# Changing a minibinder against Universal stress protein/MT1672

A lone glutamate sits on a helix beside an exposed, largely hydrophobic strand in Universal stress protein/MT1672 from Jeotgalicoccus. The starting 68-residue minibinder paired its second strand with that target strand and laid its second helix alongside. All structures here were modeled, so every effect on binding is a prediction, not a measurement.

Target: MYKSIFIATDASKNALRAVKEVIHLNCTDIHVTLVYVKDARATRDSILHDEESISHKEKVLNALQESIDFLEDNDIRYEVKLLHGEVHEVLIEKMNNGNYDVAIIGRTGKSILKDLMIGSVSKKMIKAANIPVLVVN

Starting binder: SEELKREYKKVLEEGEEKLEEAEKNGKKGREFNLYVGDRNLIAVGNAEIMYEFFKFLYERLKREYEEL

Here is the predicted structure of the unmutated complex.
């Protein structure tokens, strides 16, 4: 029933927790789409040692490796989408237009996104969702 | 572990009550909370989507408990 899974990630430990919840759905033929959105304003900040912007993408991919390994170890098909833009707008658009069955968002002490917290911004995503949203704290 | 089994049983009892209440009230629920072990889950959606998803999650949690 719930086979196409949208997971919004900030490439933190919360991303792995969200991915781990996928096995509890216990459905066959699950496909996971991991989505990371780079804030469009990240490159407009003052560039102090900004050599890390490329390293940041590599750090994101490395942080996602644990999630990818988990999915592969459990024979779960997946794809990774690295997107760019206004974070909550991109996430909402992708979530609602991708024919996903459920969205999973991870959080621990910080929002899944730097400016998002359970309550204010996450409520905006949840209210706009046309599918169930599972928040992993 | 025995502590984990007690936590599952408590959550399952609460989940069963919520399902029965939702069925009596025309499936009008918008939020379901699952707190067991280090799994703190909040499921959110509109009323009809939430009942179907909540029932689905309850059945999965029940199977997890039976495998403990």

Changes always refer to binder residues.

## Design 1: G15A and L41I

G15, in the first helix, had no stable target contact, while strand residue L41 lay against target E21, L134 and V136. Predicted binding was reduced, and no reliable complex emerged. Isoleucine's branch near the backbone may have fitted poorly, though G15A could also have disturbed the fold.

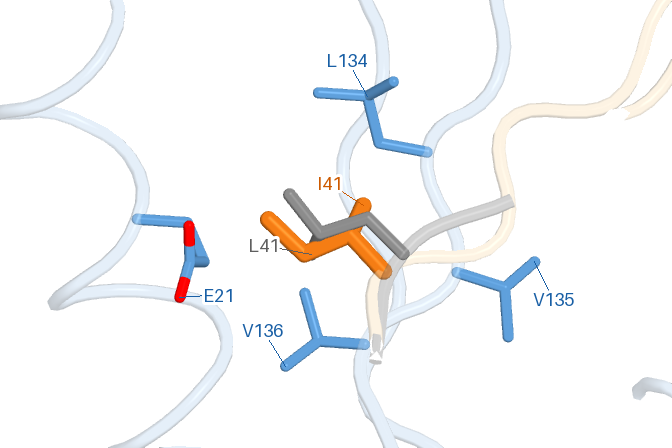
L41I beside target E21, L134, V135 and V136, with the old side chain gray, the new one orange and target residues blue. Throughout, dashed lines are the polar contacts of just the one model drawn; only those that persist from model to model count as bonds in the text.

## Design 2: N46K and R60Q

Loop residue N46 made no steady contact, and R60, in the second helix, hydrogen-bonded to the backbone of target L25. The pair was predicted to stabilize the complex greatly and gave the new working design. K46 met target A128 and A129 and hydrogen-bonded to N130, while Q60 only grazed H24, L25 and N26. Lysine's longer reach may explain the gain, although neither change was tested alone.

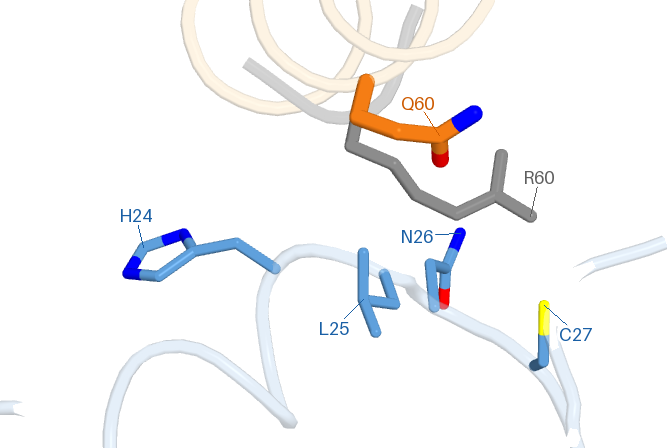
R60Q near target H24, L25, N26 and C27.

## Design 3: E52D and L57Y

In the second helix, E52 brushed target Y2, and L57 brushed L25 and L134. Predicted binding was much weaker. D52 still brushed Y2, while Y57 met L25 and hydrogen-bonded to E21; binder D38 lost its backbone hydrogen bond to target R17. Tyrosine may have been too bulky or polar here, or aspartate may have weakened the helix.

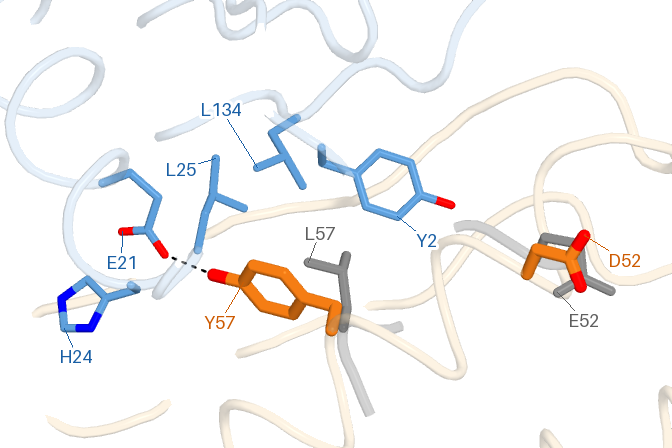
L57Y and E52D with target Y2, E21, H24, L25 and L134.

## Design 4: R39M and F56A

Strand residue R39 formed a salt bridge with target E21 and a hydrogen bond with H24. Helix residue F56 rested on target Y2 and L25. The changes were predicted to be severely damaging, leaving no dependable pose. Removing both a charge pair and an aromatic surface offered two plausible causes.

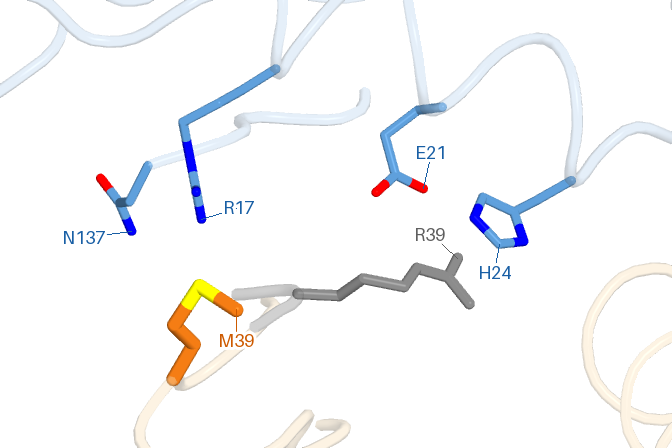
R39M, overlaid on the earlier pose, with target R17, E21, H24 and N137.

## Design 5: E31G and I49V

E31, in the first strand, had no lasting contact; helix residue I49 lay against target I131 and P132. This design was far inferior by the score. The pose shifted, V49 lost those contacts, and G31 skimmed target N137. Binder M50 also left P132, and R39 lost its hydrogen bond to H24. Valine may have been too short, or glycine may have loosened the sheet.

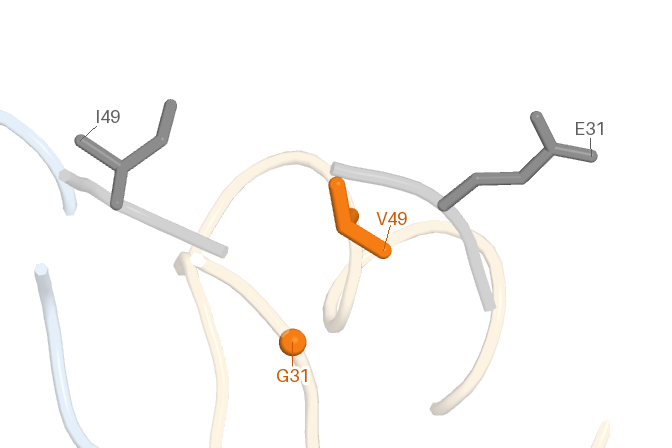
I49V and E31G, with the old binder overlaid on the new pose and no target residue close enough to draw.

## Design 6: R30K and R63A

Loop residue R30 lightly touched target K127, as helix residue R63 did N26. Predicted binding was reduced. Neither replacement held a steady contact, but such marginal losses did not clearly explain the result.

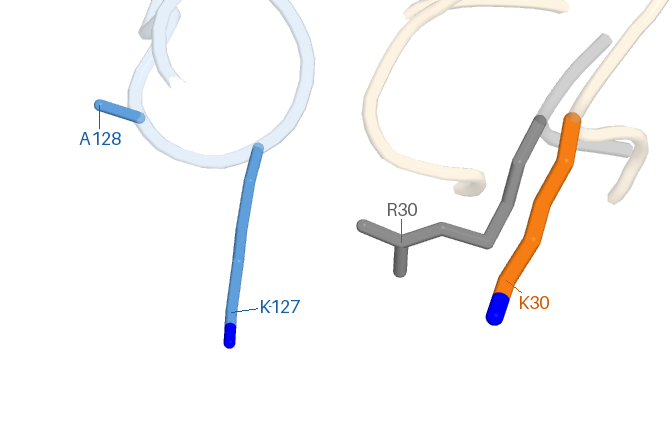
R30K near target K127 and A128.

## Design 7: E31L and E64Q

E31 lacked a steady contact, whereas helix residue E64 lay against target H24 and hydrogen-bonded to it. The pair was predicted to destabilize the complex sharply. L31 gained nothing, and Q64 merely grazed H24 and N26. The binder-to-target contacts D38–R17, R39–H24 (its hydrogen bond) and I49–I131 also disappeared. Histidine may have preferred a carboxylate partner, though E31L could have contributed.

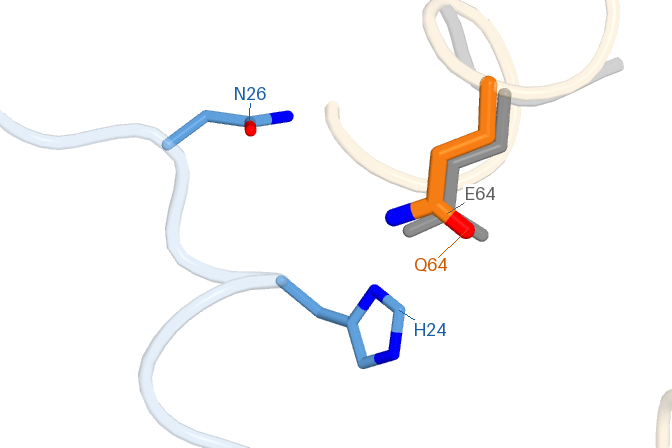
E64Q beside target H24 and N26.

## Design 8: R30L and K46N

R30 skimmed target K127, and K46 contacted A128, A129 and N130. Predicted binding was weaker. L30 made no stable contact, N46 hydrogen-bonded only to the backbone of A129, and binder D38 lost its bond to R17. This fitted a benefit from lysine at 46, but R30 had been replaced too.

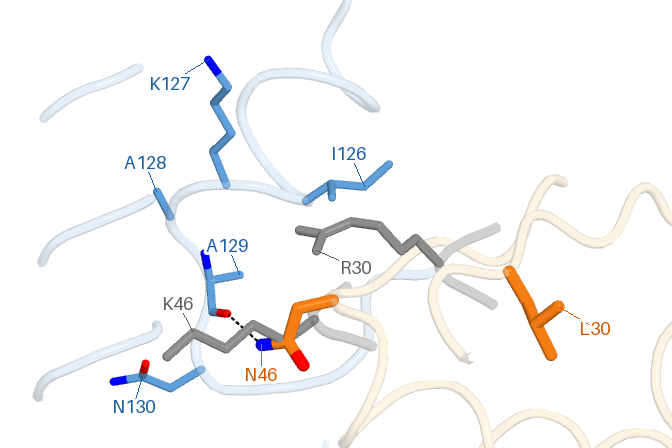
K46N and R30L with target I126, K127, A128, A129 and N130.

## Design 9: G29R and L57M

Loop residue G29 had no persistent contact, and L57 only brushed target L25 and L134. Predicted binding was improved, and both changes entered the working design. R29 made no steady contact, while M57 settled against L134. Flexible, nonpolar methionine may have filled the space better than leucine or tyrosine, though an indirect effect of R29 remained possible. The bond from binder D38 to target R17 vanished here too, suggesting it was dispensable.

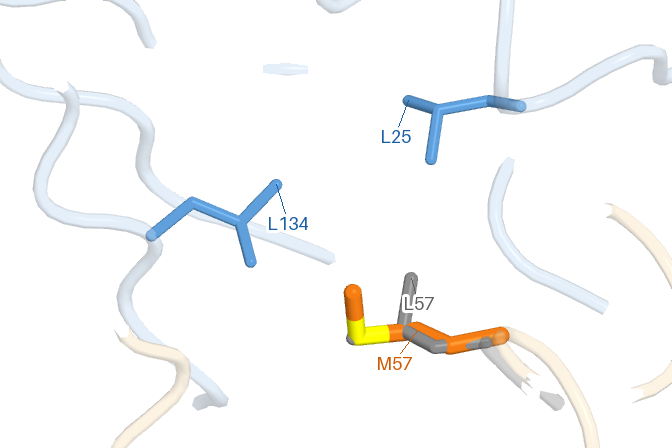
L57M near target L25 and L134.

## Design 10: V44A and F54W

Strand residue V44 lay against target I126 and shared backbone hydrogen bonding with V133. Helix residue F54 had no steady target contact. Predicted binding fell steeply, and the binder could not be placed reliably. Alanine offers less hydrophobic surface and favors strands less than valine does; tryptophan may also have crowded the binder's fold.

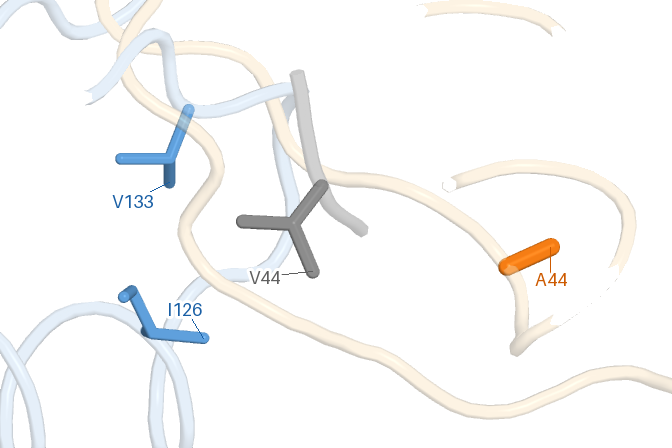
V44A, overlaid on the earlier pose, with target I126 and V133.

## Design 11: N40Y and F56V

Strand residue N40 held target N137 through backbone pairing and a further hydrogen bond, while F56 covered Y2, L25 and C27. The changes were predicted to be highly damaging, and no credible pose remained. Tyrosine may have disrupted the close polar fit, and valine probably could not span the patch beneath phenylalanine.

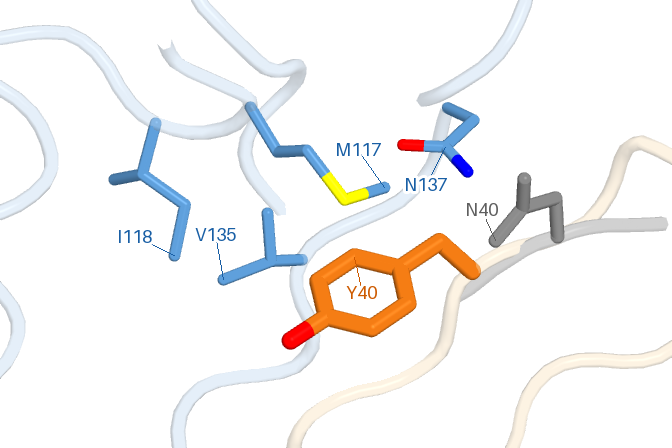
N40Y with target M117, I118, V135 and N137.

## Design 12: L19V and L41V

L19, in the first helix, had no regular target contact; L41 lay against target E21 and V136. The design was much inferior by the score. V41 retained both partners and added L134, but binder M57 left L134 and E64 no longer nestled against H24. Like isoleucine, valine branches early and may have fitted poorly, although V19 could have weakened its own helix.

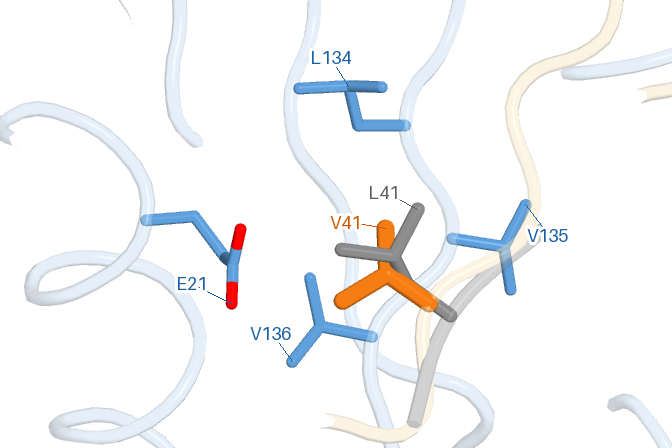
L41V beside target E21, L134, V135 and V136.

## Design 13: V11A and I42L

V11, in the first helix, made no steady contact, and strand residue I42 paired its backbone with target V135. Predicted binding was essentially unchanged, so the working design stayed as it was. L42 preserved the pairing, probably because main-chain hydrogen bonds can accommodate a similar side chain.

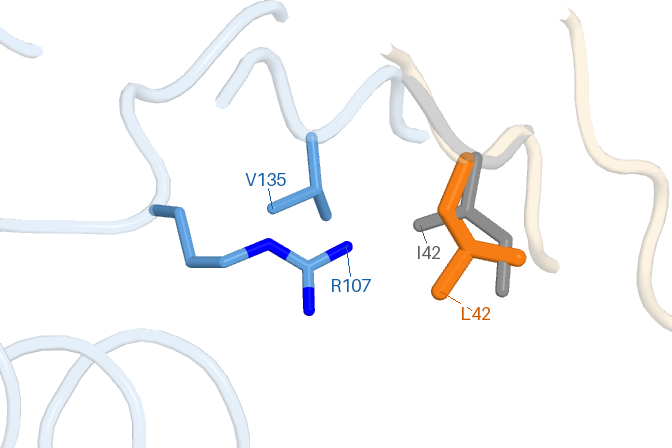
I42L near target R107 and V135.

## Design 14: L41A and V44A

L41 contacted target E21 and V136, while V44 met I126 and paired with V133. Predicted binding was greatly reduced, with no trustworthy pose. Two alanines likely stripped too much hydrophobic surface from the strand.

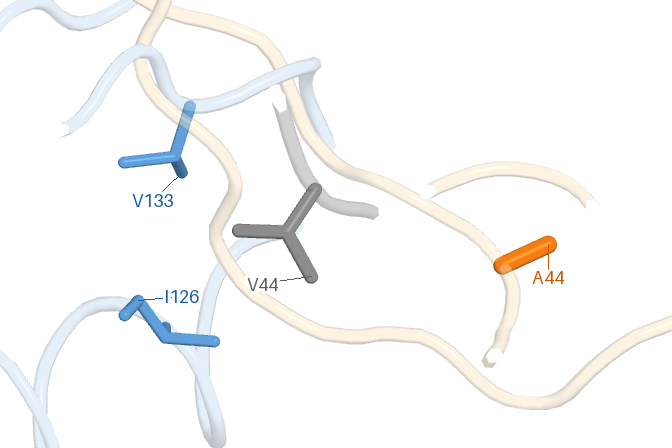
V44A, overlaid on the earlier pose, beside target I126 and V133.

## Design 15: F56E and Q60E

F56 covered target Y2, L25 and C27, and Q60 grazed H24, L25 and N26. The pair was predicted to destabilize the complex severely, and modeling found no convincing arrangement. Glutamate at 56 would put charge against a largely nonpolar patch, a likely cost that E60 may have compounded.

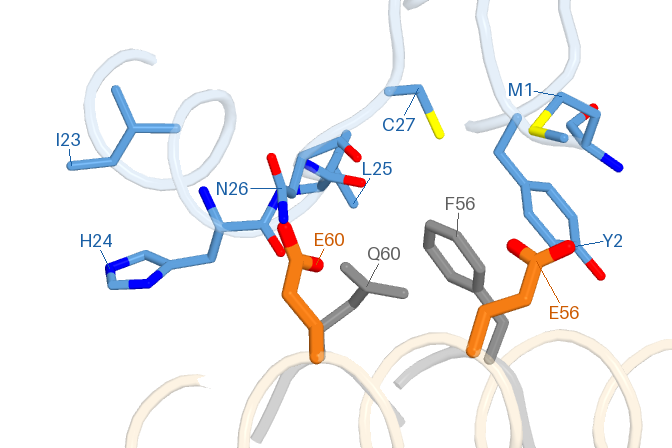
F56E and Q60E, overlaid on the earlier pose, with target residues including Y2, H24, L25, N26 and C27.

## Design 16: R39N and N40H

R39 engaged target E21 and H24, and N40 bonded to N137. Predicted binding was far weaker, again without a reliable pose. Asparagine, like methionine, could not supply the salt bridge, and histidine may have fitted N137 poorly.

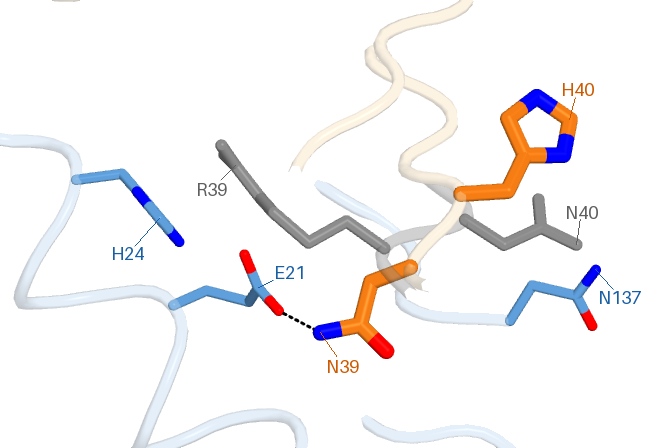
N40H and R39N with target E21, H24 and N137.

## What the target wants

Design 9 was the best overall, carrying G29R, N46K, L57M and R60Q. It was far superior to the start by the score, with a confidently modeled interface.

Final binder: SEELKREYKKVLEEGEEKLEEAEKNGKKRREFNLYVGDRNLIAVGKAEIMYEFFKFMYEQLKREYEEL

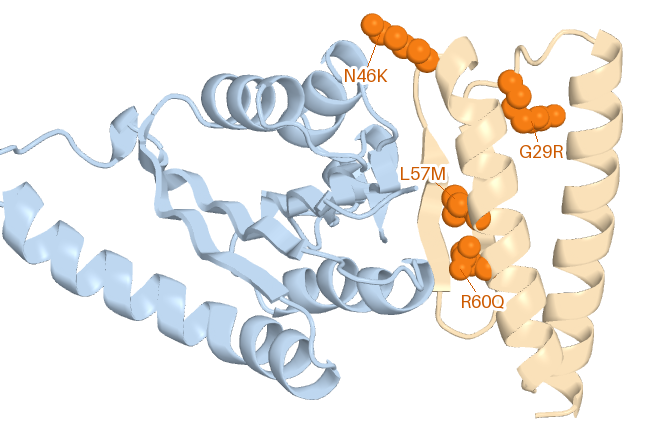
The final complex, with the target pale blue, the binder pale orange and the changed side chains as orange spheres.

Because changes came in pairs, individual preferences remain inferences. The predictions favor a binder strand whose backbone at 40, 42 and 44 pairs with target N137, V135 and V133. Along it, they favor arginine at 39 for target E21 and H24, asparagine at 40, leucine at 41 and valine at 44; position 42 tolerated isoleucine or leucine.

On the binder helix, they favor hydrophobic cover: I49 and M50 at target P132, F53 across Y2, V102, P132 and L134, F56 over Y2, L25 and C27, and M57 against L134. M50 and F53 were never varied. Binder E64 supplies a polar partner for target H24. Lysine at 46 may help, although it was not among the final model's main contacts.

The predictions argue against removing the charge at 39 or 64, placing rings at 40, using early-branching side chains at 41, shrinking 41, 44, 49 or 56, and introducing charge at 56 or tyrosine at 57.